# Nanobody substitutions against a Pseudomonas DUF1493 protein

The target was a DUF1493 family protein from Pseudomonas. The site was a largely helical surface with adjoining loops, where a hydrophobic patch lay beside a group of acidic side chains.

Target sequence: MSRFLSSAELHGVLGDLVKDPEMDLNGICVRLQLDLRDLLNQLALAMARFFSEGAWDFHDCDYVMNILFSDIVDLSMHADMPEPAFSIYLAFDAGEYWHRGDTKDECPWEKWTRPDIERILREVGSSAAATAIHQA

Starting nanobody (VHH) sequence: EVQLVESGGGLVQPGGSLRLSCAASGFTFSSHTMSWVRQAPGKGLEWIGRIYPEGSLKYNPSLKSLVTISRDNSKNTLYLQMNSLRAEDTATYYCATYEELESGGHKFYWGQGTTVTVSS

Structure prediction before any mutation:
Amino acid sequence: MSRFLSSAELHGVLGDLVKDPEMDLNGICVRLQLDLRDLLNQLALAMARFFSEGAWDFHDCDYVMNILFSDIVDLSMHADMPEPAFSIYLAFDAGEYWHRGDTKDECPWEKWTRPDIERILREVGSSAAATAIHQA
Amino acid sequence: EVQLVESGGGLVQPGGSLRLSCAASGFTFSSHTMSWVRQAPGKGLEWIGRIYPEGSLKYNPSLKSLVTISRDNSKNTLYLQMNSLRAEDTATYYCATYEELESGGHKFYWGQGTTVTVSS
Repeated sequence: MSRFLSSAELHGVLGDLVKDPEMDLNGICVRLQLDLRDLLNQLALAMARFFSEGAWDFHDCDYVMNILFSDIVDLSMHADMPEPAFSIYLAFDAGEYWHRGDTKDECPWEKWTRPDIERILREVGSSAAATAIHQA
Repeated sequence: EVQLVESGGGLVQPGGSLRLSCAASGFTFSSHTMSWVRQAPGKGLEWIGRIYPEGSLKYNPSLKSLVTISRDNSKNTLYLQMNSLRAEDTATYYCATYEELESGGHKFYWGQGTTVTVSS
């Protein structure tokens, strides 16, 4: 990643995305001096952290990930798949419905999304252990 | 080797219908999530929908009334039924899938596409 967004920058971008889901992220990339891959990964990691910590509920995090999906897939046609952004998207997507063998009194995002999100965050923390991951 | 081959595209009049097929090989089809996407000339990708191994479906809300996705696991084939076609549905249609890598990431696989032209 070229640089980390500040908390203020991160929340500002998230607010803009929710307000205008069809916005062109390239303008944001220029303003914040990030490439699109880094922006997508940082936004996705924020959704993973906010969900894991209980700061945002499943529906709010999932909504943002659905907004990002087209940019994630489009980028993957020209470069490597943005990771962990795509893995995080899939984790939230798995929480949108009941899978075969689920009972209707089970919560899909607690059963399917949370374990995957926590695994992804552990793997990211493991890779960057020397860089003091607790900067959020 | 993962291979995805789309077919069934062609010229159709507005209001017409088409069924596209995607023949899959090189992986366990019944265990993979399958997707349809399209790209109109000069535009970015538009996701149409996906079908999960469990048979659940997710559609792009703007296309939900126009398309039906199905799969036949015995034939390793994914289908896209399109009805009431309009000029704006002119595009190249791709099927796609992804695999989890042992390293924890994902790799996305695309077919070559099949072209649908809706013209009066």

All structures and binding effects described here were computed, and none was measured. Each candidate carried one substitution in the template, meaning the best design up to that point. Residues are numbered sequentially along each chain, without an antibody numbering scheme.

## 1. Phenylalanine in place of Tyr52

In the starting binder, Tyr52 of CDR2 hydrogen-bonded to target Asp93 and packed against both Asp93 and Tyr97. When phenylalanine took its place, contact with the target was predicted to weaken. No reliable binding pose emerged. One possible reason was that the substitution left a bulky ring beside the acid with no hydroxyl to engage it.

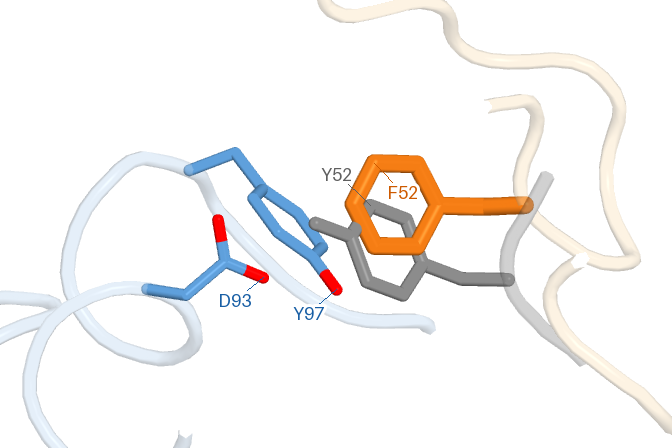
Phenylalanine (orange) in place of binder Tyr52 (gray), with target Asp93 and Tyr97 in blue. These views use one predicted model apiece and draw its polar contacts as dashes; some don't hold up in repeat predictions, and the text doesn't count them.

## 2. Methionine in place of His106

The binder's His106, in CDR3, hydrogen-bonded to target Glu83 and Ser87, made a backbone hydrogen bond to Glu83, and rested against Phe86, Ser87 and Leu90. Methionine's effect on this binder was to lower predicted affinity. The candidate could not be placed with confidence, but methionine probably lacked the polar groups to take over the ring's hydrogen bonds.

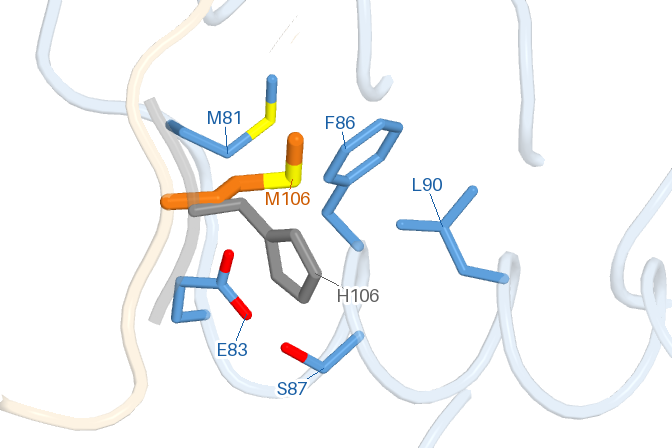
Methionine in place of binder His106, laid onto the earlier design's pose, with target Glu83, Phe86, Ser87 and Leu90.

## 3. Valine in place of Thr33

Thr33, in the binder's CDR1, had no lasting contact with the target. Valine, similar in shape but without the hydroxyl, was unfavorable for predicted binding. Its pose was uncertain, and the contacts offered no explanation.

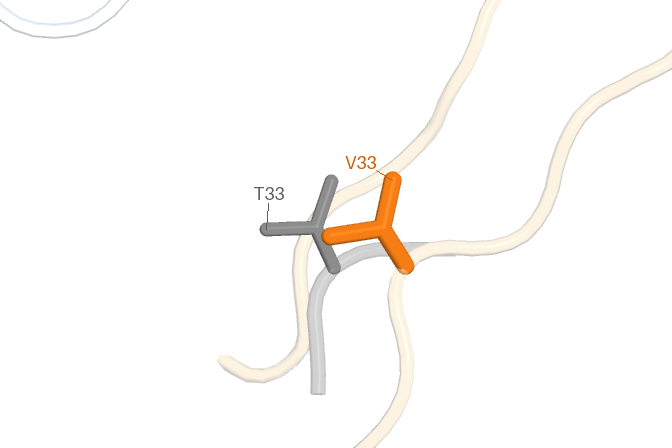
Valine in place of binder Thr33, with no target residue near enough to draw.

## 4. Arginine in place of Tyr52

This candidate exchanged the binder's Tyr52, which touched target Asp93 and Tyr97, for a long, positively charged side chain. With arginine applied, the modelled interaction weakened. The prediction settled on no dependable pose, so it gave no evidence of a salt bridge to Asp93. Arginine may have been too long for the space.

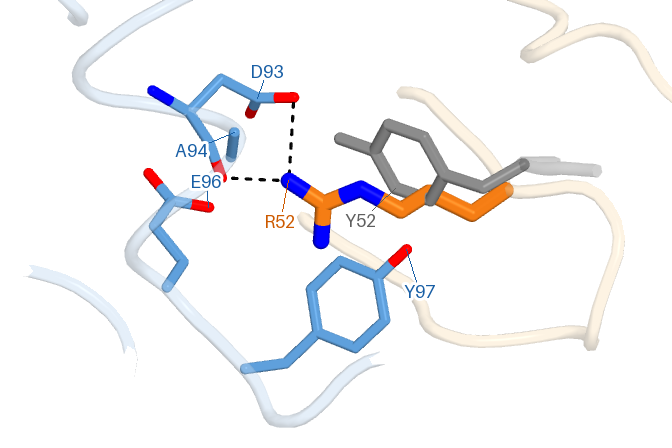
Arginine in place of binder Tyr52, near target Asp93, Ala94, Glu96 and Tyr97.

## 5. Lysine in place of Tyr52

Lysine put a flexible, charged chain where the binder's tyrosine had met target Asp93 and Tyr97. What it did was reduce computed affinity, leaving the starting design as the template. No trustworthy pose was obtained. The binder's Arg50 and Lys58 already paired with target Asp93, so another positive charge may have crowded them.

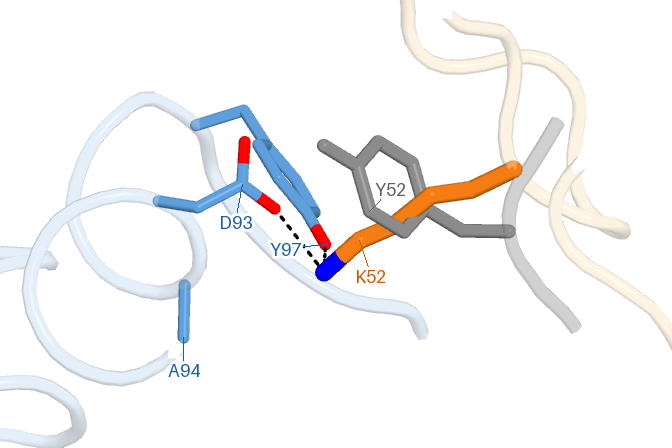
Lysine in place of binder Tyr52, near target Asp93, Ala94 and Tyr97.

## 6. Methionine in place of Phe108

Phe108, in the binder's CDR3, lay against target Met81 and Phe86 in the hydrophobic patch. Methionine was favorable for predicted binding, and this candidate became the template. The new side chain touched target Val73 and Met81. Being nonpolar but flexible, it may have followed the contours of the patch better than a rigid ring.

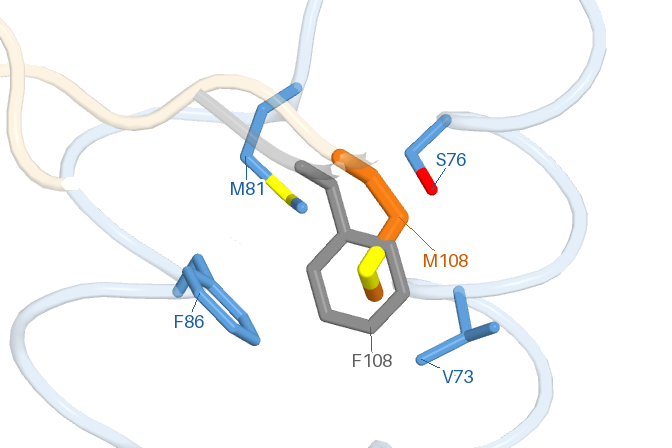
Methionine in place of binder Phe108, with target Val73, Ser76, Met81 and Phe86.

## 7. Threonine in place of Pro53

Pro53, in the binder's CDR2, made no consistent contact with the target. When threonine was substituted, predicted binding strengthened, and Thr53 joined Met108 in the template. Threonine made no consistent contact either, so direct interactions did not account for the gain. Removing proline's backbone constraint may have let the loop sit more comfortably.

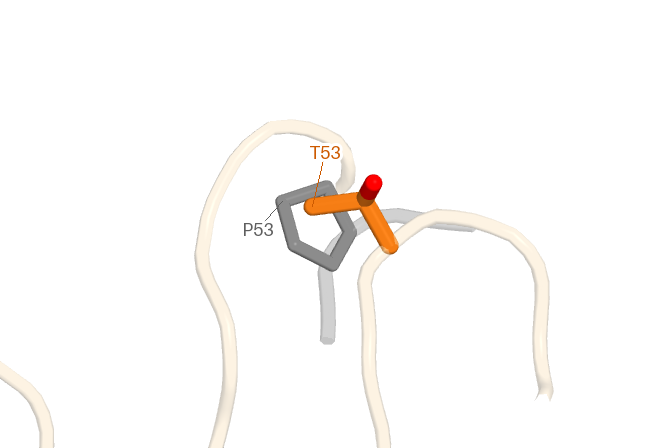
Threonine in place of binder Pro53, with no target residue close enough to show.

## 8. Aspartate in place of Glu54

In the current template, the binder's CDR2 residue Glu54 only grazed target Tyr97. The effect of aspartate, which has the same charge on a shorter chain, was to lower expected affinity. It held no stable contact with the target. Reduced reach was a plausible cause, although so faint an original contact was thin evidence.

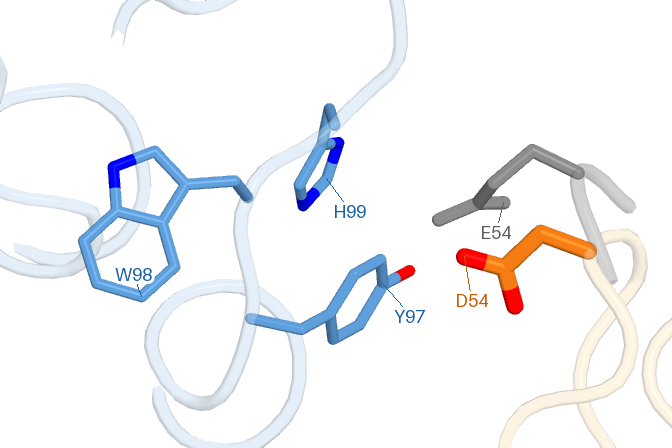
Aspartate in place of binder Glu54, near target Tyr97, Trp98 and His99.

## 9. Valine in place of His106

The template's His106 hydrogen-bonded to target Glu83 through both side chain and backbone, and lay against Phe86, Ser87 and Leu90. Valine was strongly unfavorable for modelled binding. No reliable pose remained. A short, nonpolar branch presumably could neither cover the same surface nor replace the side-chain hydrogen bond.

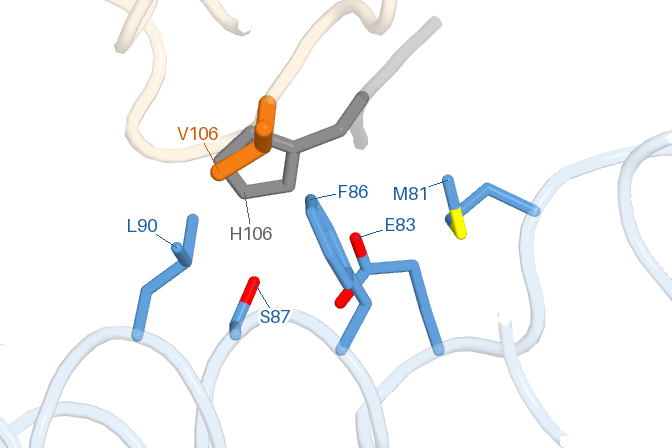
Valine in place of binder His106, with target Glu83, Phe86, Ser87 and Leu90.

## 10. Phenylalanine in place of Tyr52, alongside Thr53 and Met108

Phenylalanine was tried again in the updated template, where Tyr52 still hydrogen-bonded to target Asp93 and touched Tyr97. When it was applied, contact with the target was predicted to weaken sharply. The ring stayed against Tyr97 but lost its interactions with Asp93, while binder Glu54 gained a backbone hydrogen bond to target Arg100. That gain apparently could not offset a large ring that no longer engaged the nearby acid.

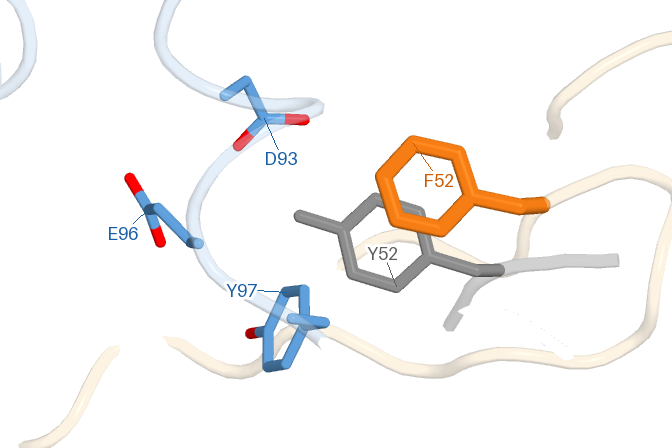
Phenylalanine in place of binder Tyr52, with target Asp93, Glu96 and Tyr97.

## 11. Arginine in place of Tyr52, alongside Thr53 and Met108

Arginine was also repeated, replacing the binder tyrosine that sat against target Asp93 and Tyr97. Here it lowered predicted affinity by a large margin. The pose was again unresolved, so excess length and crowding of positive charges remained only plausible explanations.

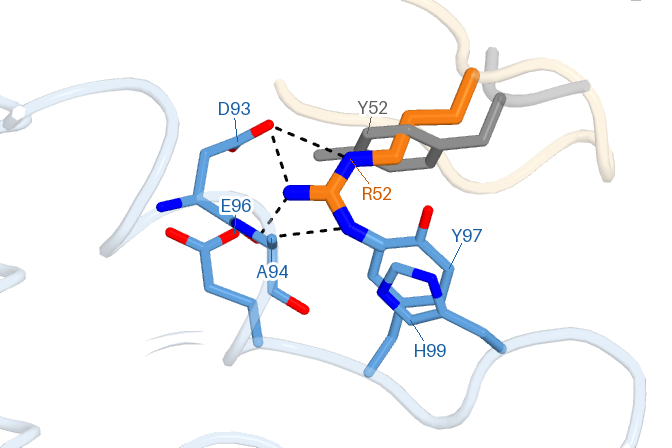
Arginine in place of binder Tyr52, near target Asp93, Glu96, Tyr97 and His99.

## 12. Methionine in place of Tyr98

Tyr98, in the binder's CDR3, rested on target Phe86 and Leu90. Methionine was highly unfavorable for computed binding. It reached the same residues, but binder His106 lost its backbone hydrogen bond to target Glu83, and binder Met108 lost contact with target Val73. The tyrosine ring may therefore have braced the surrounding loop as well as covering hydrophobic surface.

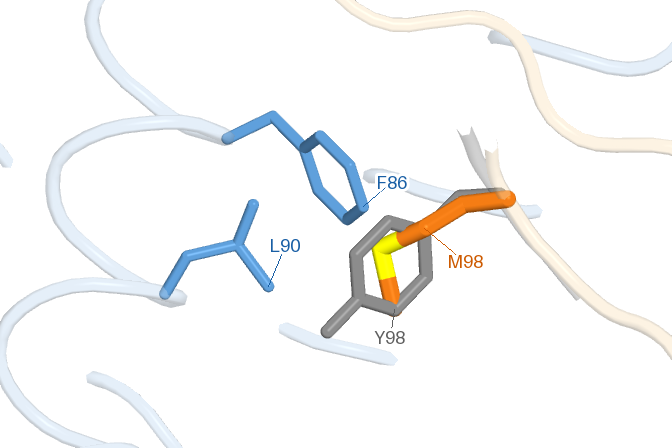
Methionine in place of binder Tyr98, with target Phe86 and Leu90.

## 13. Phenylalanine in place of His106

This candidate kept a ring at binder position 106, where histidine bonded to target Glu83 and touched Phe86, Ser87 and Leu90. With phenylalanine applied, the predicted interaction became much weaker. There was no dependable pose to inspect. Together with the methionine and valine results, this suggested that the position needed histidine's hydrogen bonding, which neither aromatic nor aliphatic bulk could replace.

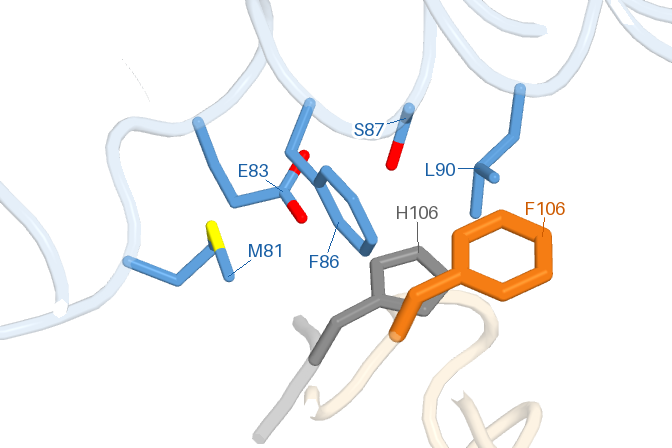
Phenylalanine in place of binder His106, with target Glu83, Phe86, Ser87 and Leu90.

## 14. Valine in place of Tyr52

Valine removed both the ring of binder Tyr52, which lay against target Asp93 and Tyr97, and the hydroxyl that bonded to Asp93. Its effect was to raise predicted affinity greatly, and Val52 entered the template beside Thr53 and Met108.

Valine itself touched only target Tyr97, but its neighbors' contacts changed. Binder Arg50 gave up its hydrogen bond and packing with target Tyr89 and gained a salt bridge to Glu96. Binder Thr53 formed a backbone hydrogen bond to target Arg100, and binder Glu54 settled against target His99. The compact side chain probably let CDR2 fit more closely, which outweighed the lost bond to Asp93.

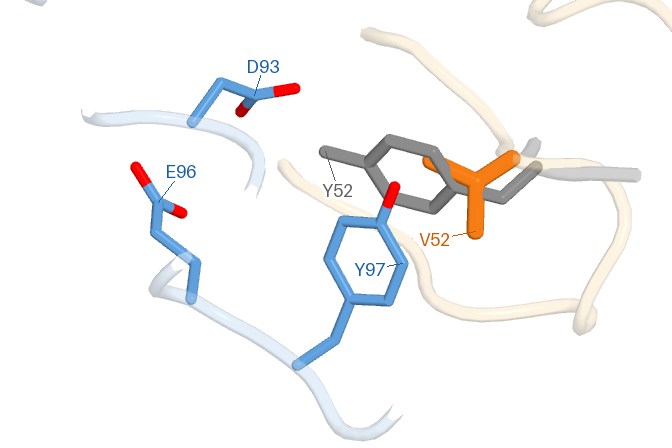
Valine in place of binder Tyr52, with target Asp93, Glu96 and Tyr97.

## 15. Glutamate in place of Tyr98

This substitution put an acid where the binder's Tyr98 covered target Phe86 and Leu90. Glutamate was very unfavorable for predicted binding. It still touched both residues, and binder Leu45 gained a backbone hydrogen bond to target Asp74. However, binder Thr53 lost its bond to target Arg100, and binder Met108 left target Val73. As with methionine, losing the ring seemed to unsettle other contacts, and a charge on nonpolar surface probably added to the cost.

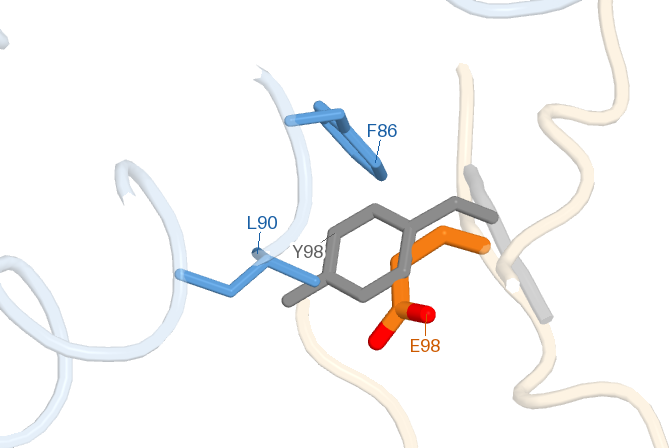
Glutamate in place of binder Tyr98, with target Phe86 and Leu90.

## 16. Tyrosine in place of Lys58

Lys58, in the binder's CDR2, formed salt bridges with target Asp93 and Glu96 and hydrogen bonds with Asn66 and Tyr89. When tyrosine replaced it, contact with the target was predicted to weaken severely. No convincing pose was found. A neutral ring could not form those salt bridges and probably fitted poorly among the polar partners.

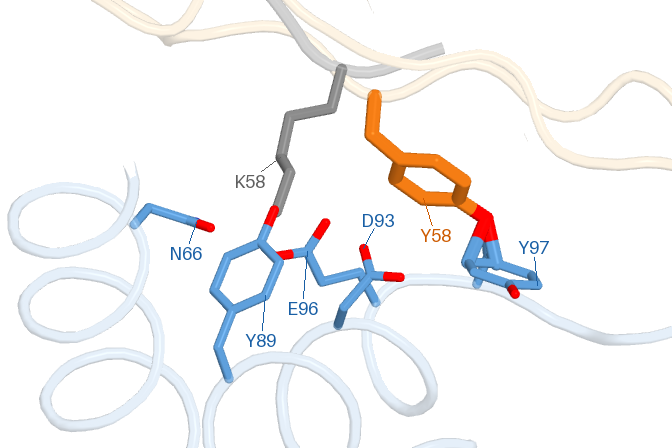
Tyrosine in place of binder Lys58, with target Asn66, Tyr89, Asp93 and Glu96.

## 17. Lysine in place of Val52

The template's Val52 leaned on target Tyr97. What lysine did to this binder was cut its modelled affinity steeply. It kept the Tyr97 contact and formed a salt bridge with target Asp93, yet binder Thr53 and Glu54 lost their respective contacts with target Arg100 and His99. The longer chain apparently undid the close fit of CDR2, and the added ion pair did not compensate.

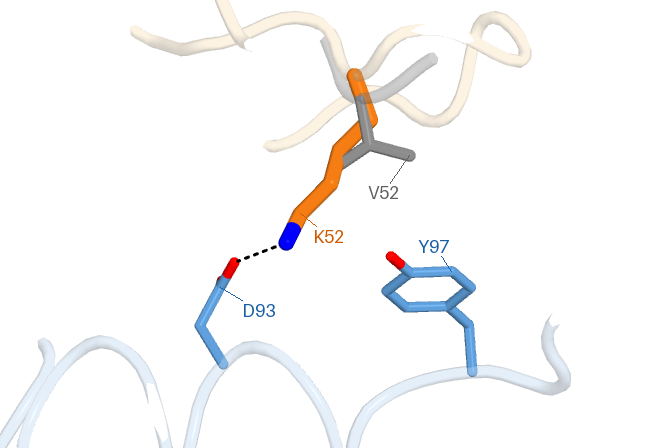
Lysine in place of binder Val52, with target Asp93 and Tyr97.

## 18. Phenylalanine in place of Met108

The binder's Met108 by now touched target Val73, Met81 and Phe86. Restoring the original phenylalanine was unfavorable for predicted binding, so methionine stayed. The ring reached the same residues, and contacts alone did not explain the difference. The result agreed with candidate 6 and was consistent with a flexible chain fitting this patch better.

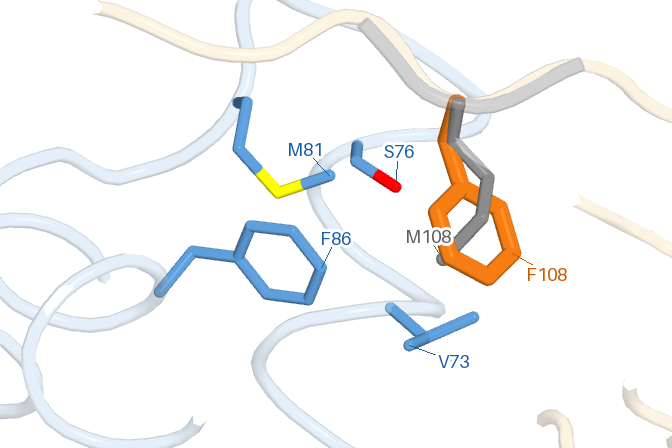
Phenylalanine in place of binder Met108, with target Val73, Ser76, Met81 and Phe86.

## The resulting design

The best design overall was candidate 14, with valine in place of Tyr52, threonine in place of Pro53 and methionine in place of Phe108. It was predicted to bind far better than the starting nanobody, and its interface was modelled with confidence.

Final sequence: EVQLVESGGGLVQPGGSLRLSCAASGFTFSSHTMSWVRQAPGKGLEWIGRIVTEGSLKYNPSLKSLVTISRDNSKNTLYLQMNSLRAEDTATYYCATYEELESGGHKMYWGQGTTVTVSS

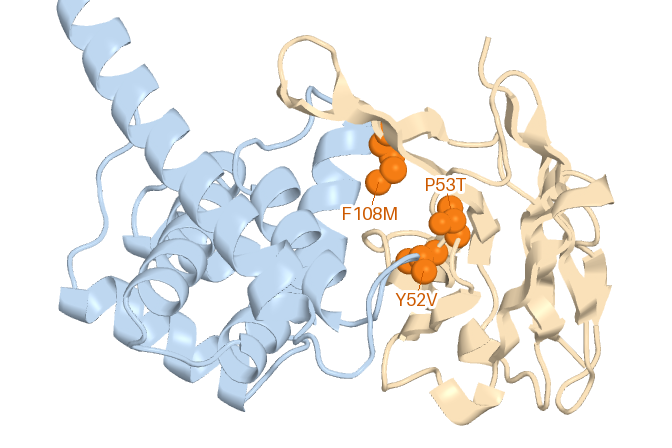
The whole final complex, with the target in pale blue, the binder in pale orange and the side chains that differ from the start as orange spheres.

## What the predictions favored against this target

On the hydrophobic patch, the predictions favored broad nonpolar coverage. Binder Tyr98 lay over target Phe86 and Leu90, and a flexible methionine at binder position 108 suited target Val73, Met81 and Phe86. The binder's framework residues Leu45, Trp47, Tyr94 and Trp110 together covered target Phe69, Val73 and Met77, although none of them was varied.

At the acidic residues, the favored design offered well-placed polar partners. Binder His106 hydrogen-bonded to target Glu83 and the nearby Ser87, while binder Arg50 and Lys58 supplied positive charge to target Asp93 and Glu96. Within CDR2, the models preferred a compact, nonpolar valine at position 52 against target Tyr97, threonine over proline at 53, and glutamate over aspartate at 54. That combination reached the target loop at His99 and Arg100.

The predictions argued against nonpolar replacements for binder His106, loss of the ring at position 98, tyrosine at 58, valine at 33, and phenylalanine or long, positive side chains at 52. At that last position, letting the neighboring residues fit appeared to matter more than making a direct hydrogen bond or salt bridge.